Client: A tryptophan on one of the target's helices stands out at this site. The target is a putative methyltransferase from Sandaracinus amylolyticus: MAKPRARDPEETPPFERVQALVKRIPRGRVATYGQLSRMIDGRLTPVGVGWAIRAASDAIPWQRVVGAKGRISTEREHPGLQREMLESEGVRFDDEGRVDLERHGWEPSVR

My starting nanobody is: DVQLVESGGGLVQPGGSLRLSCAASESSFKLKTYAWYRQGPGEQRELVAVITSSGKTIYADSVKGRFTISRDNAKNMVYLLMSNLRPEDTAVYYCNRDGDLPWGQGTQVTVSS

Backbone model:
């Protein structure tokens, strides 16, 4: 893991930054854990992004965050829930159960 | 400067228990999310447990049901109660404000017969 840069004390903590970004993902669009990690300048690894999302799962559209190449979180407690939620938003899956990131990937505005 | 100081580690037999403590020296403690991490020999540092400002707790699957994270906002303390310890729990344990601060020295936990 790369050593983090010196922290600005007034900077928003990385869990909160991730959670705010996830709230911005539009219905029908997805972001990857890696994409979100890069958007916060690597302050969290993709695994750390997952922890940030779980910390606020009752308050953010967690279903819109997927793994590399559109792989969705599988099925510990609620098999198929993420897929059902994304399909209700119009997201399509390929024959391997992955989201087509070219079609559904989130391209956020810098504004 | 914000400091997090870990303590409470030691040598323990399999099946044993330990309580780790993290003393935080910041005035906005009650508004922050804290976490325990661990790093085993030759391994990358990994998240173990998170506690939010509202008291919500989240655990790694490997420790769920055995570890309990808690906080005391009056004393600016975060705790990790570890029960039913296994050799694979051997690691240096660190607390941090969701990975946002420089890492402390940590506290060594060794589970060995």
């Amino acid at each position: 893991m790369a050593k983090p840069r010196a922290r600005d004390p007034e900077e928003t903590p990385p869990f909160e930054r991730v959670q705010a970004l996830v709230k911005r993902i539009p219905r029908g669009r997805v972001a990857t854990y890696g994409q979100l990690s890069r958007m916060i300048d690597g302050r969290l690894t993709p695994v750390g992004v997952g922890w940030a999302i779980r910390a606020a799962s009752d308050a953010i559209p967690w279903q819109r965050v997927v793994g590399a190449k559109g792989r969705i979180s599988t099925e510990r407690e609620h098999p198929g829930l993420q897929r059902e939620m994304l399909e209700s938003e119009g997201v399509r899956f390929d024959d391997e159960g992955r989201v087509d990131l070219e079609r559904h990937g989130w391209e956020p505005s810098v504004r | 400067d914000v400091q997090l100081v870990e303590s409470g580690g030691g040598l323990v037999q399999p099946g044993g228990s330990l309580r780790l403590s993290c003393a935080a020296s910041e005035s906005s403690f009650k508004l922050k999310t804290y976490a325990w991490y661990r790093q085993g020999p030759g391994e990358q540092r990994e998240l173990v447990a998170v506690i939010t400002s509202s008291g919500k707790t989240i655990y790694a699957d490997s420790v769920k049901g055995r570890f309990t994270i808690s906080r005391d906002n009056a004393k600016n303390m975060v705790y990790l109660l570890m029960s039913n310890l296994r050799p694979e729990d051997t690691a240096v344990y660190y607390c941090n404000r969701d990975g946002d601060l420089p890492w402390g020295q940590g506290t060594q936990v060794t589970v060995s017969s």

Consultant: That is the target's Trp51, which meets the binder's Leu47, Val50, Ile58 and Ala60, numbering each chain sequentially rather than by an antibody scheme. All structures and binding effects here are computed, not measured.

Client: How does the first candidate, D100Y/L101K, change binding?

Consultant: It is predicted to erode binding, with no reliable pose. The binder's Asp100 loses the charge that pairs with the target's Arg7 and Arg43, and Lys101 may add repulsion near Arg7.

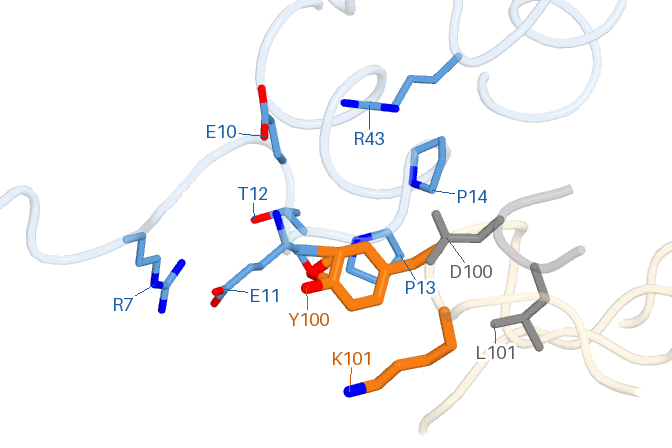
D100Y/L101K near the target's Arg7, Pro14 and Arg43, with old side chains gray, new ones orange and target residues blue. Dashes in these pictures mark polar contacts in a single prediction; the text follows the consensus of the predictions, so the two can differ.

Client: Tell me if K56L/R97D/D98M compromises binding.

Consultant: Yes, severely, in the prediction, and the pose is uncertain. Leucine cannot reproduce binder Lys56's salt bridge to the target's Asp58, nor methionine binder Asp98's hydrogen bond to the target's Phe15 backbone.

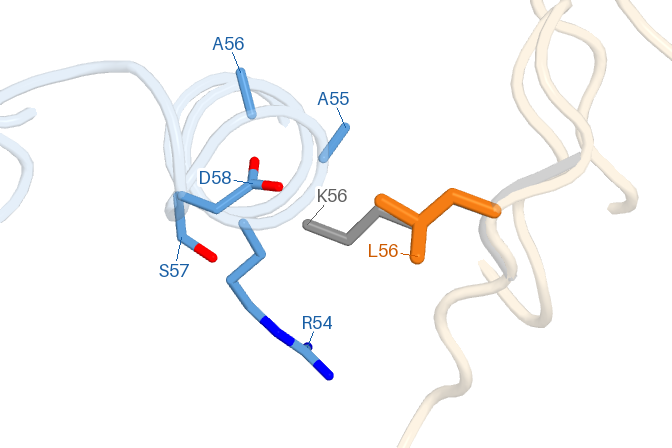
K56L on the parent's pose, beside the target's Arg54, Ala55 and Asp58.

Client: Is binding enhanced by R97H/L101A?

Consultant: No, predicted binding is greatly diminished, with no dependable pose. The binder's Arg97 sits near the target's like-charged Arg7, which binder Leu101 only grazes, so the contacts don't explain the loss.

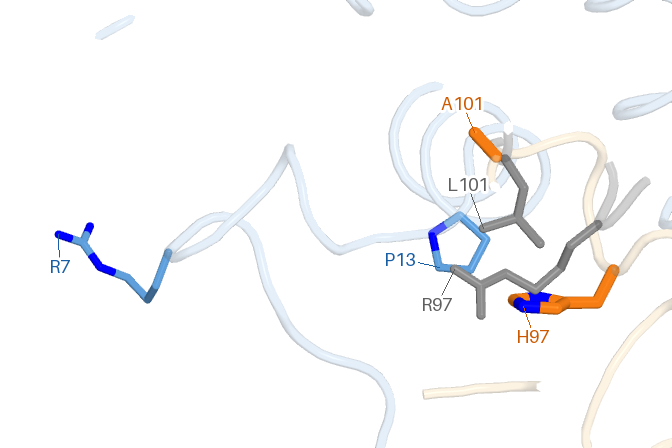
R97H/L101A near the target's Arg7 and Pro13.

Client: What does D98G/G99D do?

Consultant: It greatly boosts predicted binding and becomes the parent sequence. Gly98 gives up Asp98's hold on the target's Pro14 and Phe15, but Asp99 packs against the target's Arg43 and hydrogen-bonds to it through the backbone. Binder Thr33 gains hydrogen bonds to target Glu16, while binder Asp100 loses its Arg43 salt bridge. Glycine's flexibility may let CDR3 settle differently.

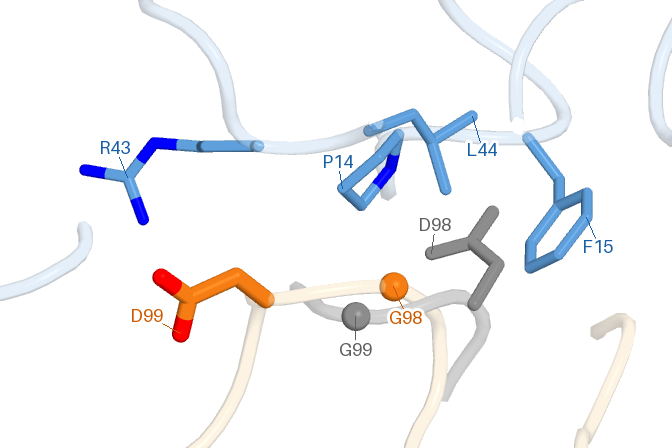
D98G/G99D by the target's Pro14, Phe15 and Arg43, with the old binder laid onto the new pose.

Client: Does Y59P/G98S/L101V compromise binding?

Consultant: Yes, the predicted loss is large and the pose unresolved. All three original residues touch the target only lightly, so the cause may be internal: proline could distort the binder's strand, or serine restrict its CDR3.

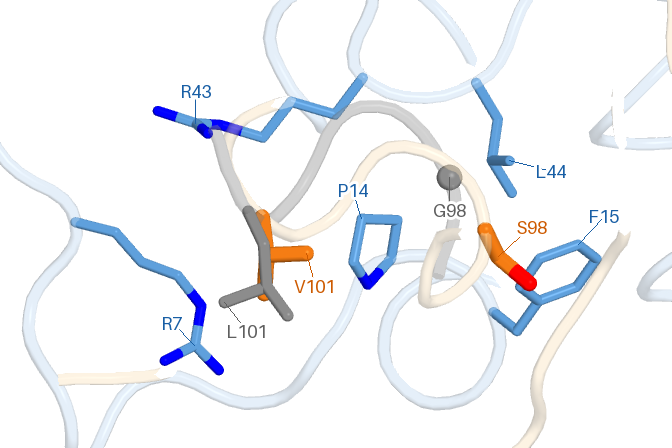
G98S/L101V on the parent's pose, near the target's Arg7, Phe15 and Arg43.

Client: Is binding enhanced by F29Y/K32P?

Consultant: Yes, predicted binding is enhanced, making this the parent sequence. Binder Phe29 has no steady contact, whereas Tyr29 packs against the target's Thr12, Pro13 and Glu16. Pro32 only brushes the target, but removes a positive charge near its Arg7 and may stiffen CDR1.

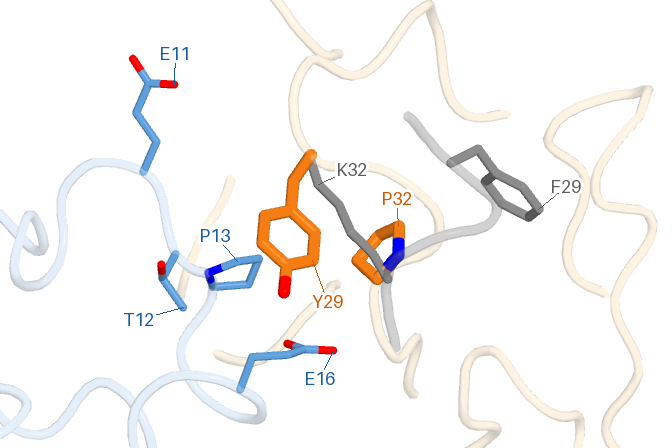
F29Y/K32P by the target's Thr12, Pro13 and Glu16, with the old binder laid onto the new pose.

Client: Explain how Y34M/L101G changes binding.

Consultant: It erodes predicted binding. Binder Gly101 gains a backbone hydrogen bond to the target's Arg7, and Met34, like Tyr34, makes no lasting contact. However, the pose shifts, and binder Tyr29 trades its three target partners for Pro9, apparently a poor exchange.

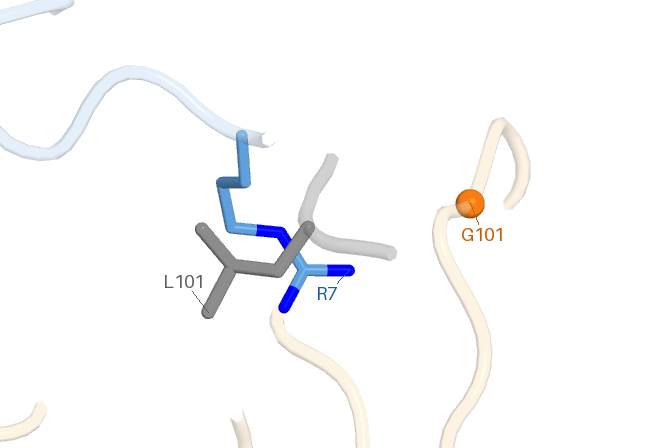
L101G beside the target's Arg7, with the old binder laid onto the new pose.

Client: Tell me if P32V/D99F compromises binding.

Consultant: Yes, predicted binding falls sharply, with no trustworthy pose. The parent's Asp99 forms a salt bridge with the target's Lys3 besides holding Arg43. Phenylalanine cannot pair with that charge, and valine may loosen CDR1.

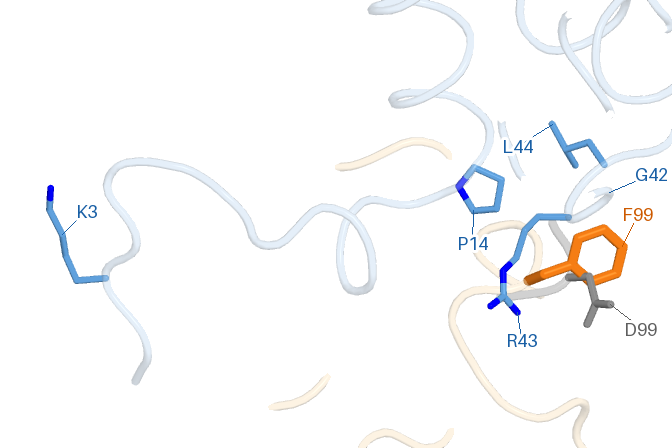
D99F near the target's Lys3, Pro14 and Arg43.

Client: Is binding enhanced by T33N/D99E?

Consultant: No, it is predicted to be much diminished, and the pose is unclear. Binder Thr33 both packs against target Phe15 and hydrogen-bonds to Glu16, which the more polar asparagine may not manage. Glu99 keeps the charge but adds length.

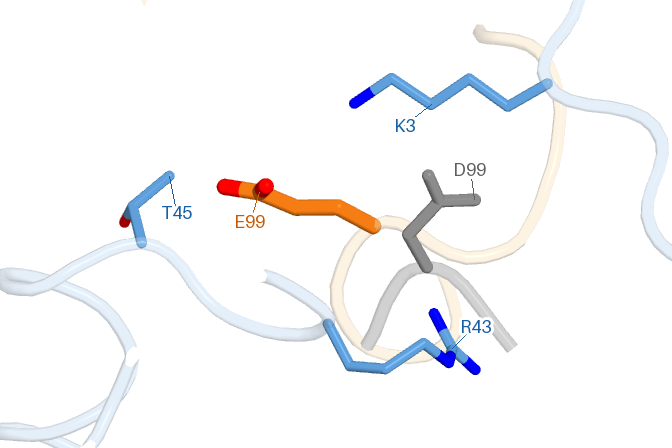
D99E near the target's Lys3, Arg43 and Thr45.

Client: What happens with R97H/D99R?

Consultant: Predicted binding erodes badly, leaving no settled pose. Binder Arg99 would bring positive charge to the target's Lys3 and Arg43, and His97 may lose Arg97's packing against the target's Pro13.

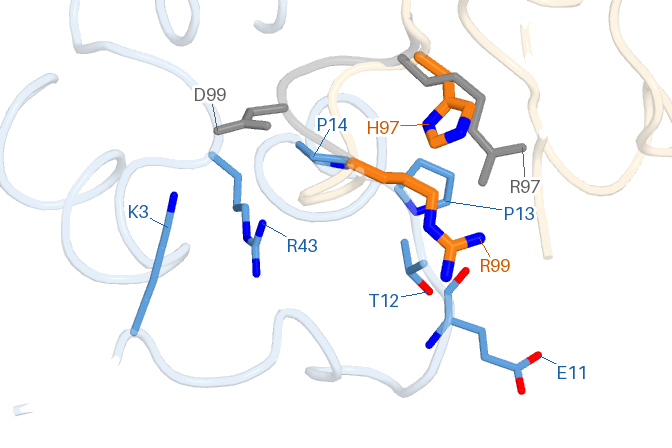
R97H/D99R on the parent's pose, near the target's Lys3, Pro13 and Arg43.

Client: Does T33H/V50N compromise binding?

Consultant: Yes, heavily, according to the prediction, with no firm pose. Binder Val50 packs against the target's Phe15 and Trp51, a greasy spot for asparagine, and histidine may be too bulky for Thr33's place.

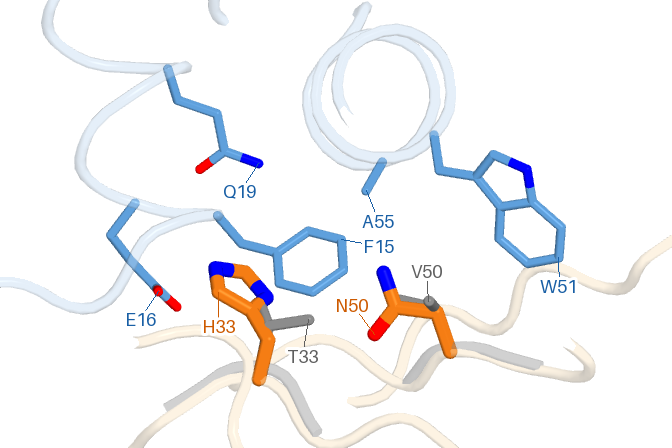
T33H/V50N on the parent's pose, near the target's Phe15, Glu16 and Trp51.

Client: Does Y29W/P32N/R97G enhance binding?

Consultant: No, predicted binding is far weaker and the pose doubtful. All three swaps alter binder residues around the target's Pro13. Tryptophan may crowd it, while glycine has no side chain to pack there.

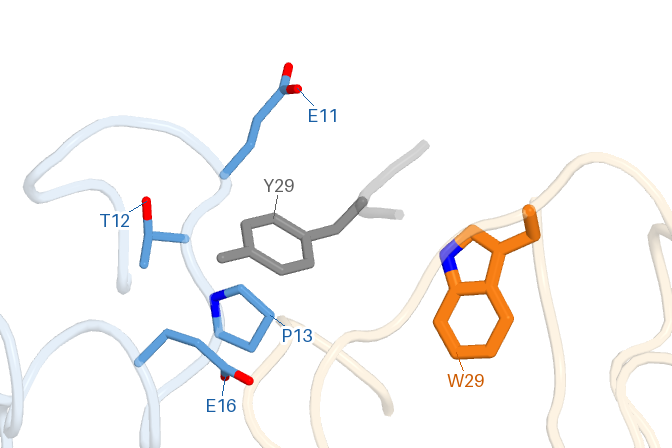
Y29W on the parent's pose, beside the target's Thr12, Pro13 and Glu16.

Client: How does A35M/D99E change binding?

Consultant: It sharply erodes predicted binding. Binder Met35 keeps Ala35's contact with the target's Phe15, but Glu99 loses the Lys3 salt bridge and only skims the target's Arg43, Leu44 and Thr45. Both Glu99 candidates fare poorly, suggesting that length matters alongside charge, though neither isolates the swap.

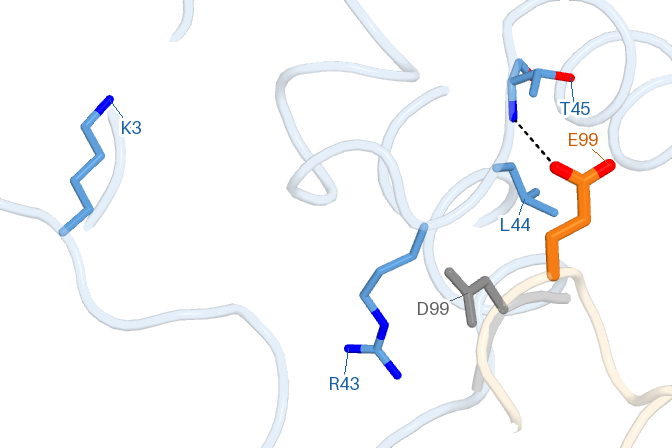
D99E near the target's Lys3, Arg43, Leu44 and Thr45.

Client: Tell me if Y29F/I58V compromises binding.

Consultant: No, predicted binding is essentially intact, and the parent sequence stays. Binder Phe29 keeps tyrosine's partners, so the hydroxyl looks dispensable once Pro32 is present. Binder Val58 still meets the target's Trp51, Arg54 and Ala55.

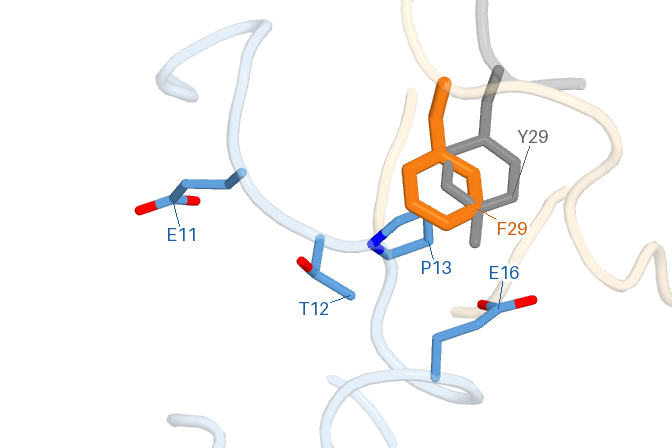
Y29F beside the target's Thr12, Pro13 and Glu16.

Client: Is binding enhanced by Y29D/T33M/D99Y?

Consultant: No, it is greatly diminished in the prediction, with no convincing pose. Binder Asp29 puts an acid near the target's Glu16, Met33 lacks threonine's hydroxyl, and Tyr99 cannot form a salt bridge to the target's Lys3.

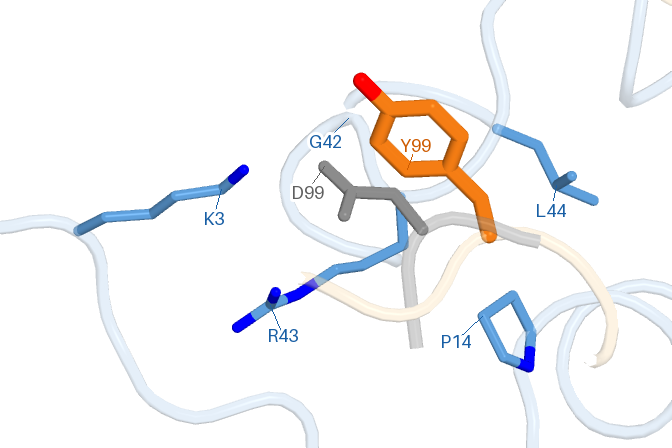
D99Y on the parent's pose, near the target's Lys3, Pro14 and Arg43.

Client: Explain what Y29S/R97P does.

Consultant: It strongly erodes predicted binding. Binder Ser29 makes none of the ring's steady contacts, and Pro97 only grazes the target's Pro13 and Pro14. Binder Asp99 also loses much of its grip on target Arg43, perhaps because proline reshapes CDR3.

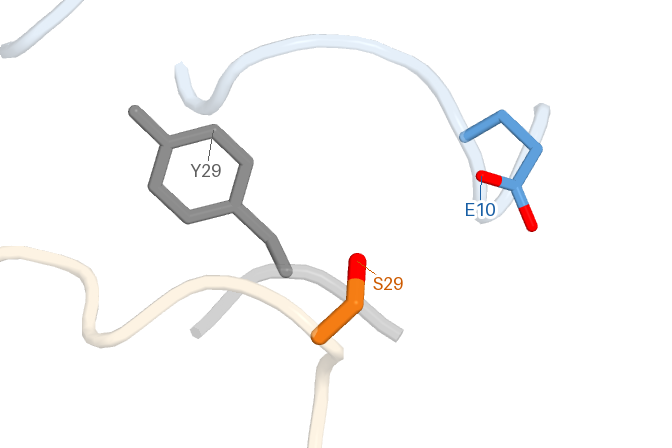
Y29S near the target's Glu10, with the old binder laid onto the new pose.

Client: Does Y29L/V50G compromise binding?

Consultant: Yes, a steep drop is predicted, without a reliable pose. Binder Gly50 would leave a gap beside the target's Phe15 and Trp51, and Leu29 offers no flat ring to its Pro13.

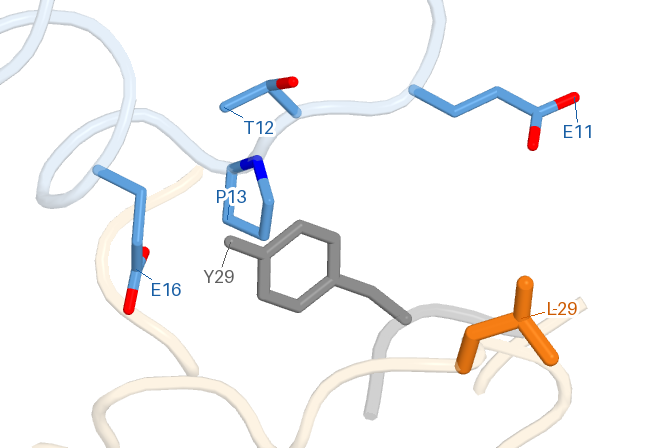
Y29L on the parent's pose, beside the target's Thr12, Pro13 and Glu16.

Client: Is binding enhanced by I58L/D100Y/L101G?

Consultant: Yes, it is predicted to be enhanced, and the swaps carry forward. Binder Leu58 keeps isoleucine's partners, and Gly101 makes no steady contact. Where Asp100 rests on the target's Pro13 and Pro14, Tyr100 packs against Thr45 and takes over Asp99's backbone-to-backbone hydrogen bond with Arg43. Binder Asp99 now forms a salt bridge with that arginine. D100Y and L101G each appear in an earlier losing candidate, so context seems to matter.

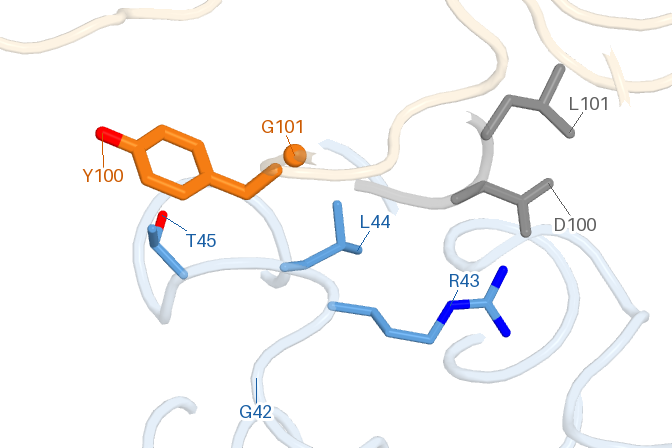
D100Y/L101G by the target's Arg43, Leu44 and Thr45, with the old binder laid onto the new pose.

Client: Which design is best overall?

Consultant: That last candidate, with a confident modelled interface and far better predicted binding than the start. It carries F29Y/K32P/I58L/D98G/G99D/D100Y/L101G: DVQLVESGGGLVQPGGSLRLSCAASESSYKLPTYAWYRQGPGEQRELVAVITSSGKTLYADSVKGRFTISRDNAKNMVYLLMSNLRPEDTAVYYCNRGDYGPWGQGTQVTVSS

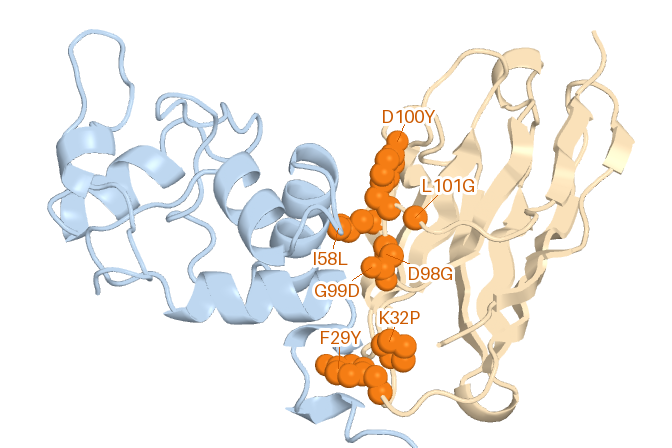
The final complex, with the target pale blue, the binder pale orange and side chains that differ from the start as orange spheres.

Client: What does this target want from a binder?

Consultant: The predictions favor hydrophobic cover for the target's Phe15 and Trp51, from binder Leu47, Val50, Ala60 and a branched aliphatic residue at 58. They favor tyrosine or phenylalanine at binder position 29 and Arg97 against the target's Pro13, with binder Thr33 bonding to Glu16 and Lys56 to the Arg54 backbone. Around the target's Arg43, they favor the binder's flexible Gly98, short acidic Asp99 and Tyr100.

Since every swap comes in a group, the cautions are tentative. The predictions disfavor longer residues at binder positions 33 and 99, a polar residue or glycine at 50, and removing the ring at 29 or the arginine at 97.